Interviewer: The target is a 6-phosphogluconate dehydrogenase NADP-binding domain-containing protein from Mesangiospermae, perhaps shown here as one domain of it. Its sequence is: MASPAPAPPAAAAGTTPPLRIGLAGLTSMGQNLALNIAEKGFPISVYNRTAAKVDATVSRAAKEGALPVLGHRYPRAFVLSLVRPHTVVLLVQAGRAVDATIDALVPYLDARDAIVDSGNEWY
The binder is a 67-residue minibinder, and the starting design is: QPSQKEQLLAIAKELLKIMKKYAEETGDKKLQKKYNKFLKKFKEFEEKVKNGDVSDEDLLKFFKKFI

Structure prediction before any mutation:
Amino acid sequence: MASPAPAPPAAAAGTTPPLRIGLAGLTSMGQNLALNIAEKGFPISVYNRTAAKVDATVSRAAKEGALPVLGHRYPRAFVLSLVRPHTVVLLVQAGRAVDATIDALVPYLDARDAIVDSGNEWY
Amino acid sequence: QPSQKEQLLAIAKELLKIMKKYAEETGDKKLQKKYNKFLKKFKEFEEKVKNGDVSDEDLLKFFKKFI
Repeated sequence: MASPAPAPPAAAAGTTPPLRIGLAGLTSMGQNLALNIAEKGFPISVYNRTAAKVDATVSRAAKEGALPVLGHRYPRAFVLSLVRPHTVVLLVQAGRAVDATIDALVPYLDARDAIVDSGNEWY
Repeated sequence: QPSQKEQLLAIAKELLKIMKKYAEETGDKKLQKKYNKFLKKFKEFEEKVKNGDVSDEDLLKFFKKFI
């Protein structure tokens, strides 16, 4: 019997935030956008191939008053933290970086899930 | 390839779709109000970009101030 997908990081029972907006690509613009969305009260998960940028974003979120930002170094945990069906918005430079990010995420997506590239939706 | 302004508008539009979904699925009326306000500001800004009335400075202000 397969286990259900793991819950988001341990939160108090009955307060687990099951739905999150997902943003992959933490350029300075991506970091700022994620933090601004979180400031409005929308929980957001962020992912970047370079873990230092994830750490920087989370650190900024904590300094701004514990904004609802959840950082992910690993694509599986990132995808599984998102609202269903999983939709990932990419803010990554076109070319190899986009391809590499998609390749990292695809194993954890199913047929109803979507990856939205900033310049081309479904390209 | 699309300009930086067009790329940012596309990203904002897609994030708005997800924010709408999240607010609807949680039933959180405060988030619904935040979403509606963001959508209205985005539409106003989108019209200015379409009409060529937006500098790079205005774009950055949109992201800092609007969001």
How does that design sit?

Designer: It is three helices, and the first does most of the work. Binder Leu8, Ile11, Leu15 and Ile18 run along a largely nonpolar strip of the target, from Met29 past Leu91 and Val89 to Ile21. Binder Tyr22 and Leu31 cover target Phe42, while Phe63 and Ile67, near the binder's end, rest against target Leu33, Asn36 and Ile37. Every effect we discuss is a structure prediction model's score of the interface; no experiment has confirmed any of it.

Interviewer: Trial 1 makes the replacements K17D and I67Y. What do they do?

Designer: Together they are computed to be unfavorable, so the working design stays as it is. Lys17 has no steady contact with the target to lose. Ile67 does: it lies against target Asn36 and Ile37. With both replacements, the model no longer places the binder dependably. Tyrosine's polar hydroxyl may suit this partly greasy spot less well, but the pair can't be separated.

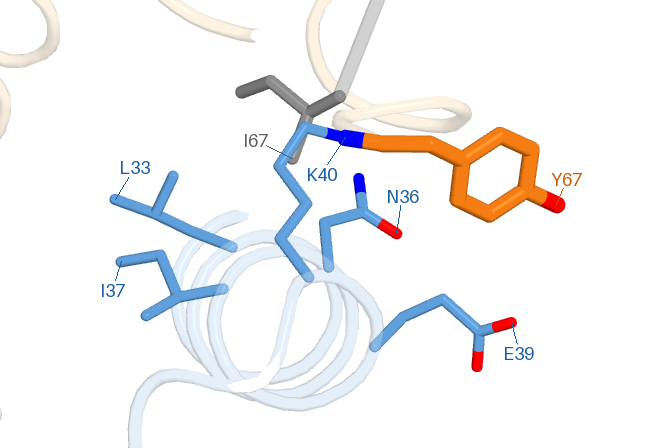
I67Y in the binder, with the old side chain in gray, the new one in orange and target residues Leu33, Asn36, Ile37, Glu39 and Lys40 in blue. The close-ups each come from a single predicted structure, whose polar contacts are dashed; the text follows the consensus of the predictions, so the two can differ.

Interviewer: Trial 2 combines Q4E, E14Y and E25D in the first helix.

Designer: Predicted binding is about level, and none of the three is kept. Tyr14 reaches target Thr87, Val89 and Val116, with a hydrogen bond to Thr87, where Glu14 touches only Val116. Asp25 forms a salt bridge with target Arg20. Against that, Glu4 gives up Gln4's contact with target Met29, and the binder shifts, costing Leu8 its own hold on Met29. The gains and losses may simply offset each other.

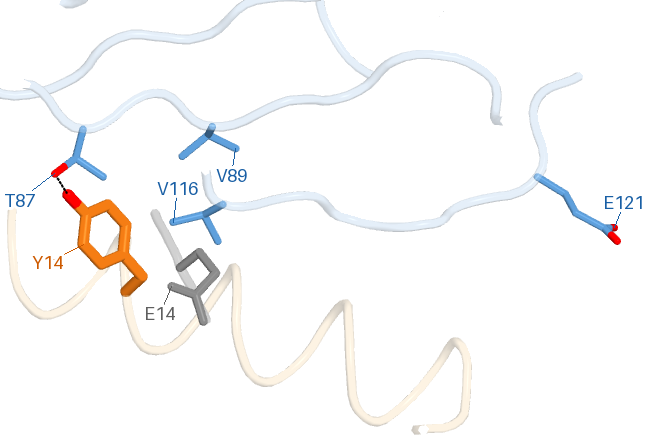
E14Y in the binder, with target residues Thr87, Val89, Val116 and Glu121.

Interviewer: Next, trial 3: Q7R and L8W, side by side near the start of the first helix.

Designer: This pair ranks higher, and both replacements enter the working design. Leu8 sits on target Met29; Trp8 instead lies against Leu91, Ser118 and Trp122. Arg7 settles on target Ser118 and Gly119, which Gln7 hardly reaches. The whole binder shifts as well, and Ile11 picks up target Val116. A likely reason is size: tryptophan offers a broader nonpolar surface to Leu91 and Trp122.

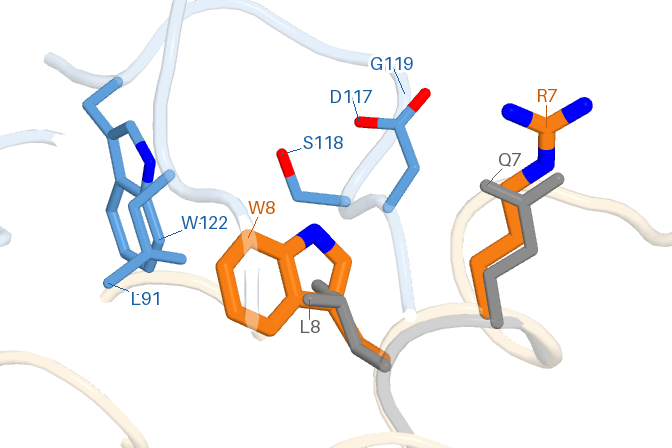
L8W and Q7R in the binder, with the old binder laid onto the new pose and target residues Leu91, Asp117, Ser118, Gly119 and Trp122.

Interviewer: Trial 4 returns to those two positions with R7K and W8Y, and adds L60W in the third helix.

Designer: The trio is expected to hurt, so Arg7, Trp8 and Leu60 remain. Tyr8 loses the contacts with target Leu91, Ser118 and Trp122 and only grazes Met29. Lys7 keeps Ser118 but not Gly119. Trp60 adds target Met29 to Leu60's existing contact with Trp122, evidently without making up the difference. Tyrosine's smaller ring system probably covers less of this patch.

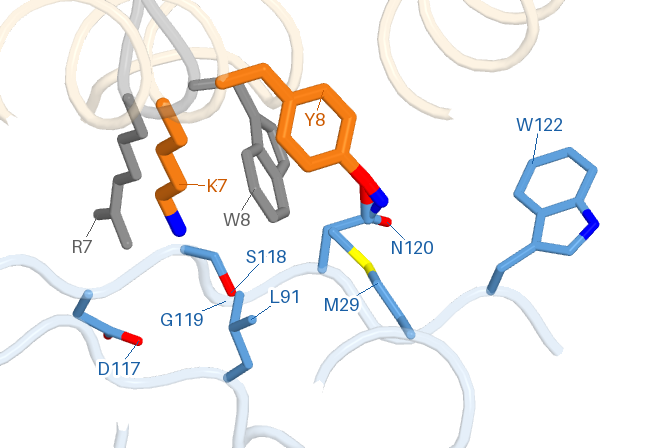
W8Y and R7K in the binder, with target residues Met29, Leu91, Asp117, Ser118, Gly119, Asn120 and Trp122.

Interviewer: In trial 5 the replacements are F38I, in the second helix, and I67F, at the very end of the chain.

Designer: Predicted affinity increases, and both are carried forward. Phe38 has no steady contact with the target, whereas Ile38 rests on target Lys40. Phe67 stays against Leu33 and keeps its backbone hydrogen bond to Lys40, though it gives up Ile37. Nearby, binder Lys34 now hydrogen-bonds to the backbone of Lys40. The end of the binder may simply be better anchored around Lys40, but the credit belongs to the pair.

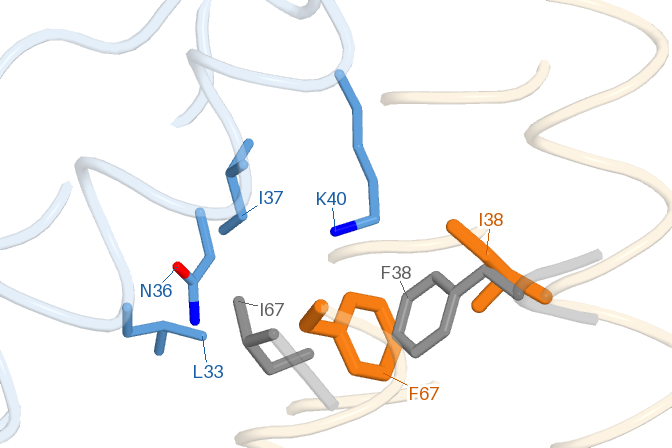
I67F and F38I in the binder, with target residues Leu33, Asn36, Ile37 and Lys40.

Interviewer: Trial 6 has A10V, L31R and E57L, one in each helix.

Designer: As a set they are computed to be strongly unfavorable, and all three are dropped. Ala10 only brushes target Val116, and Glu57 has no steady contact. Leu31 is the one with a real role, covering target Gly41 and Phe42. The variant has no dependable placement. Putting a charged arginine where a greasy leucine meets Phe42, close to the positive Lys40, is a plausible cause, though not an isolated one.

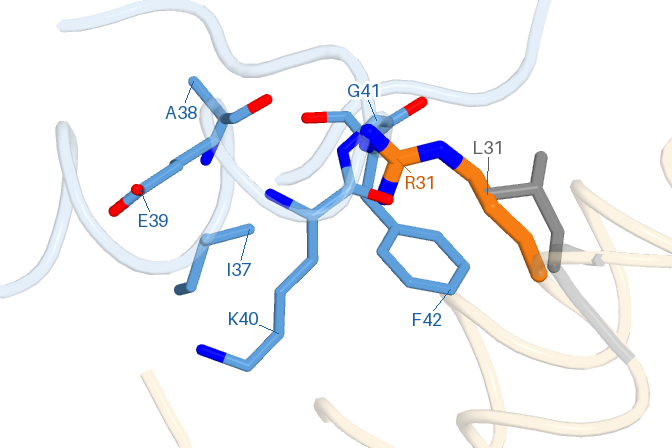
L31R in the binder, with the variant laid onto the earlier design's pose and target residues Ile37, Ala38, Glu39, Lys40, Gly41 and Phe42.

Interviewer: Trial 7 brings I18L, K21E and K64M.

Designer: The trio ranks higher, and all three join the working design. Lys21 leans on target Leu19; Glu21 forms a salt bridge with target Arg20 instead, and binder Glu25 makes another. Leu18 keeps target Ile21 and Thr87 while exchanging Leu19 for Arg20. Met64 keeps its backbone hydrogen bond to Asn36 and adds contact with Met29 and Leu33. The clearest chemical change is charge: a negative side chain now faces Arg20 where a positive one stood.

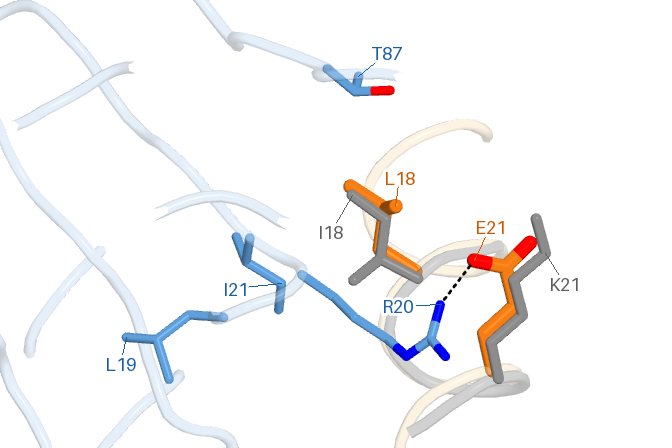
I18L and K21E in the binder, with target residues Leu19, Arg20, Ile21 and Thr87.

Interviewer: Trial 8 tests E14V, E44T and L60I.

Designer: There is next to no change in predicted binding, so the working design stands. Val14 keeps target Val116 but loses Thr87. Position 44 has no steady contact before or after, and Ile60 rests on target Met29 just as Leu60 does. Since valine and isoleucine are still nonpolar, most of the local contact probably survives.

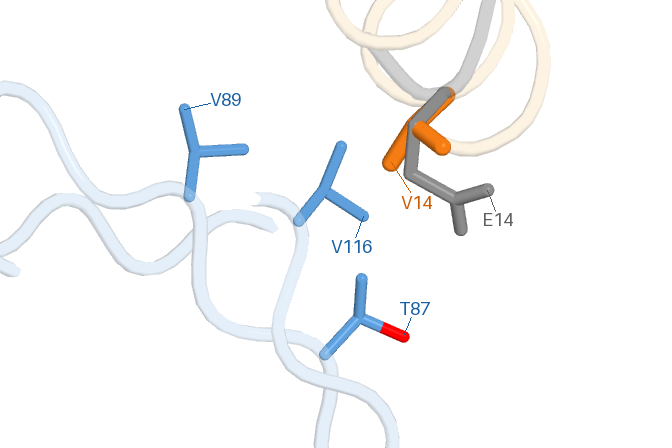
E14V in the binder, with target residues Thr87, Val89 and Val116.

Interviewer: Trial 9 pairs K34T with N36Q, both in the second helix.

Designer: The pair is computed to be neutral and is not adopted. Lys34's side chain hydrogen-bonds to the backbone of target Lys40 and lies against that residue. Thr34 loses the bond, yet still touches Lys40 and gains Phe42. Binder position 36 has no steady contact either way. The new contact may compensate for the missing bond.

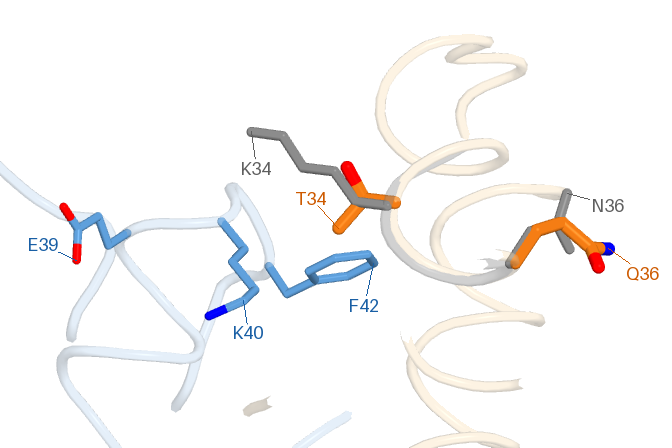
K34T and N36Q in the binder, with target residues Glu39, Lys40 and Phe42.

Interviewer: Trial 10 changes three contact positions at once: R7M, L31V and F67W.

Designer: Predicted binding is far weaker, and none is kept. Before the change, Arg7 sits on target Ser118 and Gly119, Leu31 on Gly41 and Phe42, and Phe67 on Leu33. Afterward the model finds no trustworthy placement. Valine is shorter than leucine and may cover Phe42 less well, but nothing here tells us which replacement does the damage.

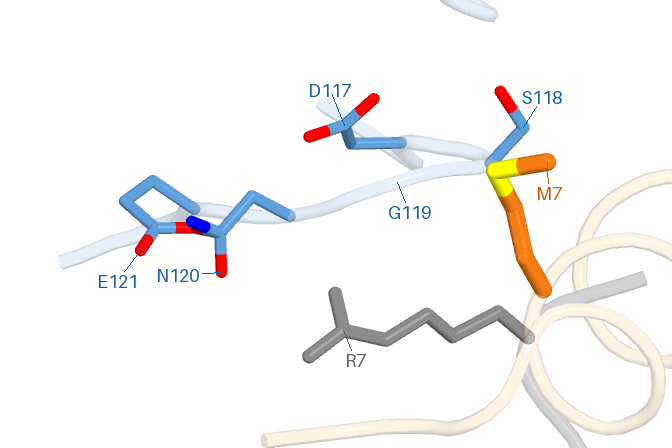
R7M in the binder, with the variant laid onto the earlier design's pose and target residues Asp117, Ser118, Gly119, Asn120 and Glu121.

Interviewer: Trial 11 is F63Q with F67Y.

Designer: Those two are expected to hurt, and the working design keeps both phenylalanines. Gln63 moves from target Leu33 to Met29, and Tyr67 loses its steady contacts altogether, including the backbone hydrogen bond to Lys40. Binder Trp8, Leu15 and Phe66 all close in on Leu33, but that doesn't rescue the score. Both replacements add polarity beside a nonpolar leucine, which is a reasonable explanation.

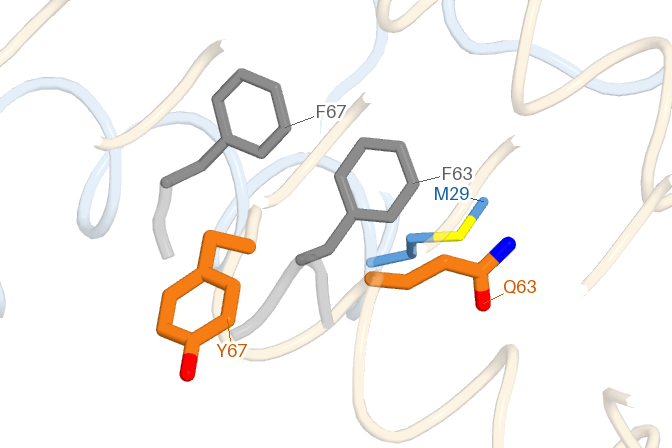
F67Y and F63Q in the binder, with the old binder laid onto the new pose and target residue Met29.

Interviewer: And trial 12, with M19P and F67L?

Designer: Predicted affinity decreases sharply, so neither goes forward. Met19 touches target Phe42 from within the first helix, and Phe67 holds Leu33 and Lys40. The variant loses any reliable placement. Proline fits poorly inside a helix, so it is the natural suspect, though F67L changes at the same time.

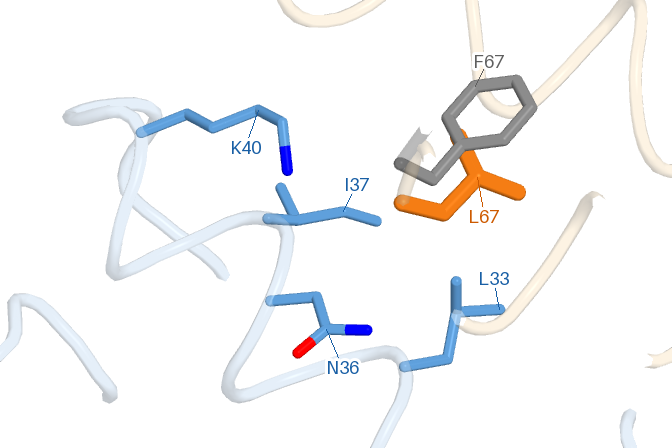
F67L in the binder, with the variant laid onto the earlier design's pose and target residues Leu33, Asn36, Ile37 and Lys40.

Interviewer: Trial 13 makes R7N and L18W.

Designer: The pair ranks lower and is left out, even though Trp18 touches more of the target. It spreads over Leu19, Arg20, Ile21, Ile37, Phe42 and Pro43, and its side chain hydrogen-bonds to the backbone of Pro18. But binder Glu25 loses its salt bridge with Arg20, and Asn7 keeps Ser118 without Gly119. The lost charge pairing may outweigh the added surface.

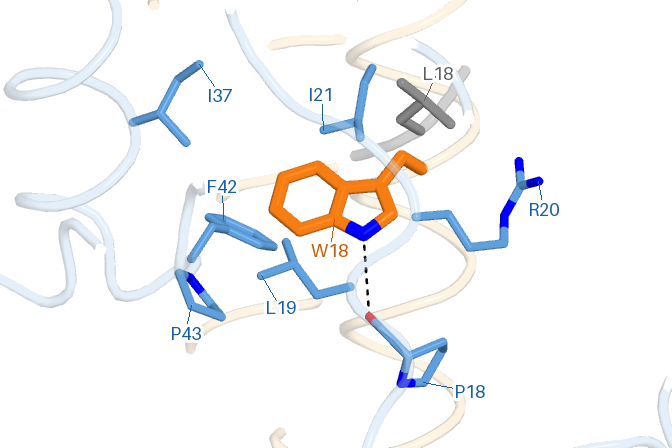
L18W in the binder, with target residues Pro18, Leu19, Arg20, Ile21, Ile37, Phe42 and Pro43.

Interviewer: Trial 14 offers K34R and L60Q.

Designer: They make little difference to predicted binding, and the working design is unchanged. Arg34 repeats what Lys34 does, touching target Lys40 and hydrogen-bonding to its backbone, as its similar length and charge would suggest. Gln60 moves from target Met29 to Trp122, while binder Phe63 takes up contact with Met29.

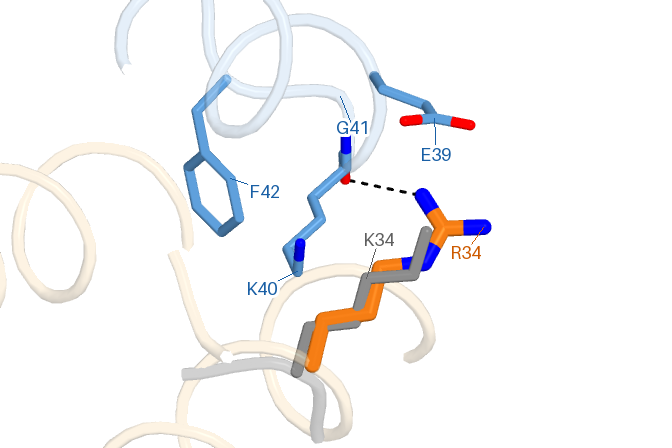
K34R in the binder, with target residues Glu39, Lys40, Gly41 and Phe42.

Interviewer: In trial 15, M19Y comes with K34G.

Designer: The score barely moves, so both are set aside. Tyr19 extends Met19's contact with target Phe42 to Ile21 and Ile37, as a larger ring might. Gly34, with no side chain to offer, loses Lys40 completely, and binder Phe67 comes away from Leu33. Gains and losses seem to balance.

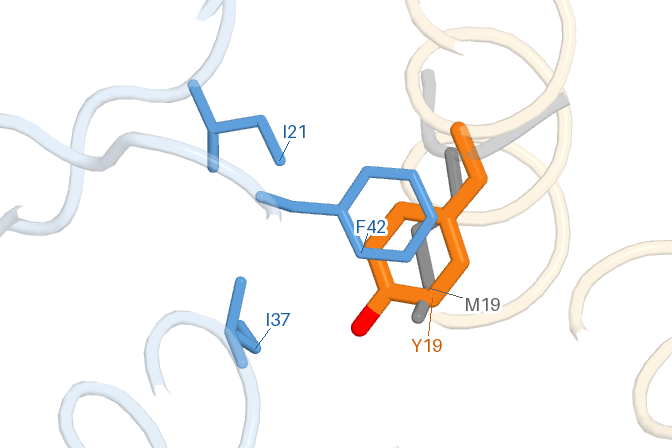
M19Y in the binder, with target residues Ile21, Ile37 and Phe42.

Interviewer: Trial 16 has M19F and A23L.

Designer: This one is predicted to be roughly neutral too, and it isn't carried forward. Phe19 reaches target Ile21, Ile37 and Phe42, and Leu23 rests on Phe42, which Ala23 barely meets. Yet Leu18 loses Arg20 and Phe67 loses Leu33. The extra greasy surface may only pay for those losses.

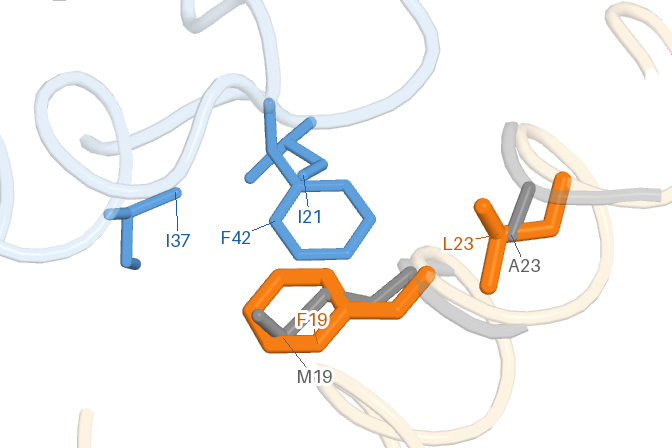
M19F and A23L in the binder, with target residues Ile21, Ile37 and Phe42.

Interviewer: Which design stands at the end?

Designer: The one from trial 7, carrying Q7R, L8W, F38I, I67F, I18L, K21E and K64M. It ranks far higher than the start, and its modelled interface is confident. Its sequence is: QPSQKERWLAIAKELLKLMKEYAEETGDKKLQKKYNKILKKFKEFEEKVKNGDVSDEDLLKFFMKFF

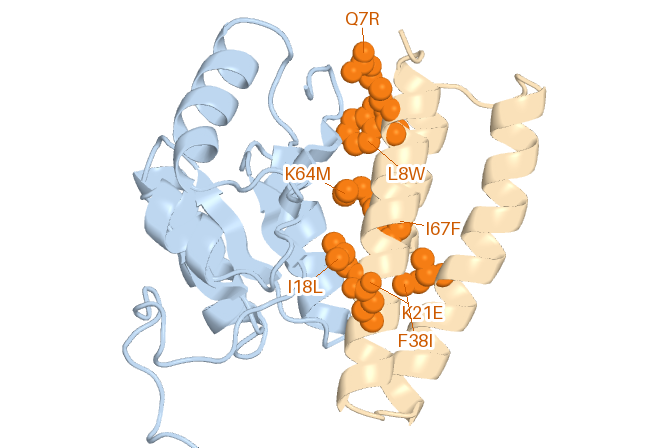
The whole final complex, with the target in pale blue, the binder in pale orange and the side chains that differ from the start as orange spheres.

Interviewer: So what does this target want from a binder?

Designer: The predictions favor a first helix that is mostly nonpolar toward the target, with charge at chosen points. Trp8 suits the patch around Met29, Leu91 and Ser118, and Arg7 beside it suits Ser118 and Gly119; lysine, asparagine and methionine at position 7 all appear in sets that rank lower. Leu18 fits against Ile21 and Thr87. Facing the positive Arg20, acidic side chains at 21 and 25 look right.

Farther along, keep Leu31 on Gly41 and Phe42, since arginine and valine there both belong to sets that fall far. Phe63, Met64 and Phe67 give Leu33 the nonpolar cover it seems to want. At 67, tyrosine, tryptophan and leucine all come in lower-ranking sets, though always with other replacements.

Some positions look forgiving: 14 and 34 accept quite different side chains at little predicted cost, 19 accepts aromatics, and 60 accepts isoleucine or glutamine. What to avoid is proline within the first helix, polar groups against Leu33, and extra bulk that costs the Arg20 salt bridges. Because replacements were tried in groups, these are leanings, not proofs about single residues.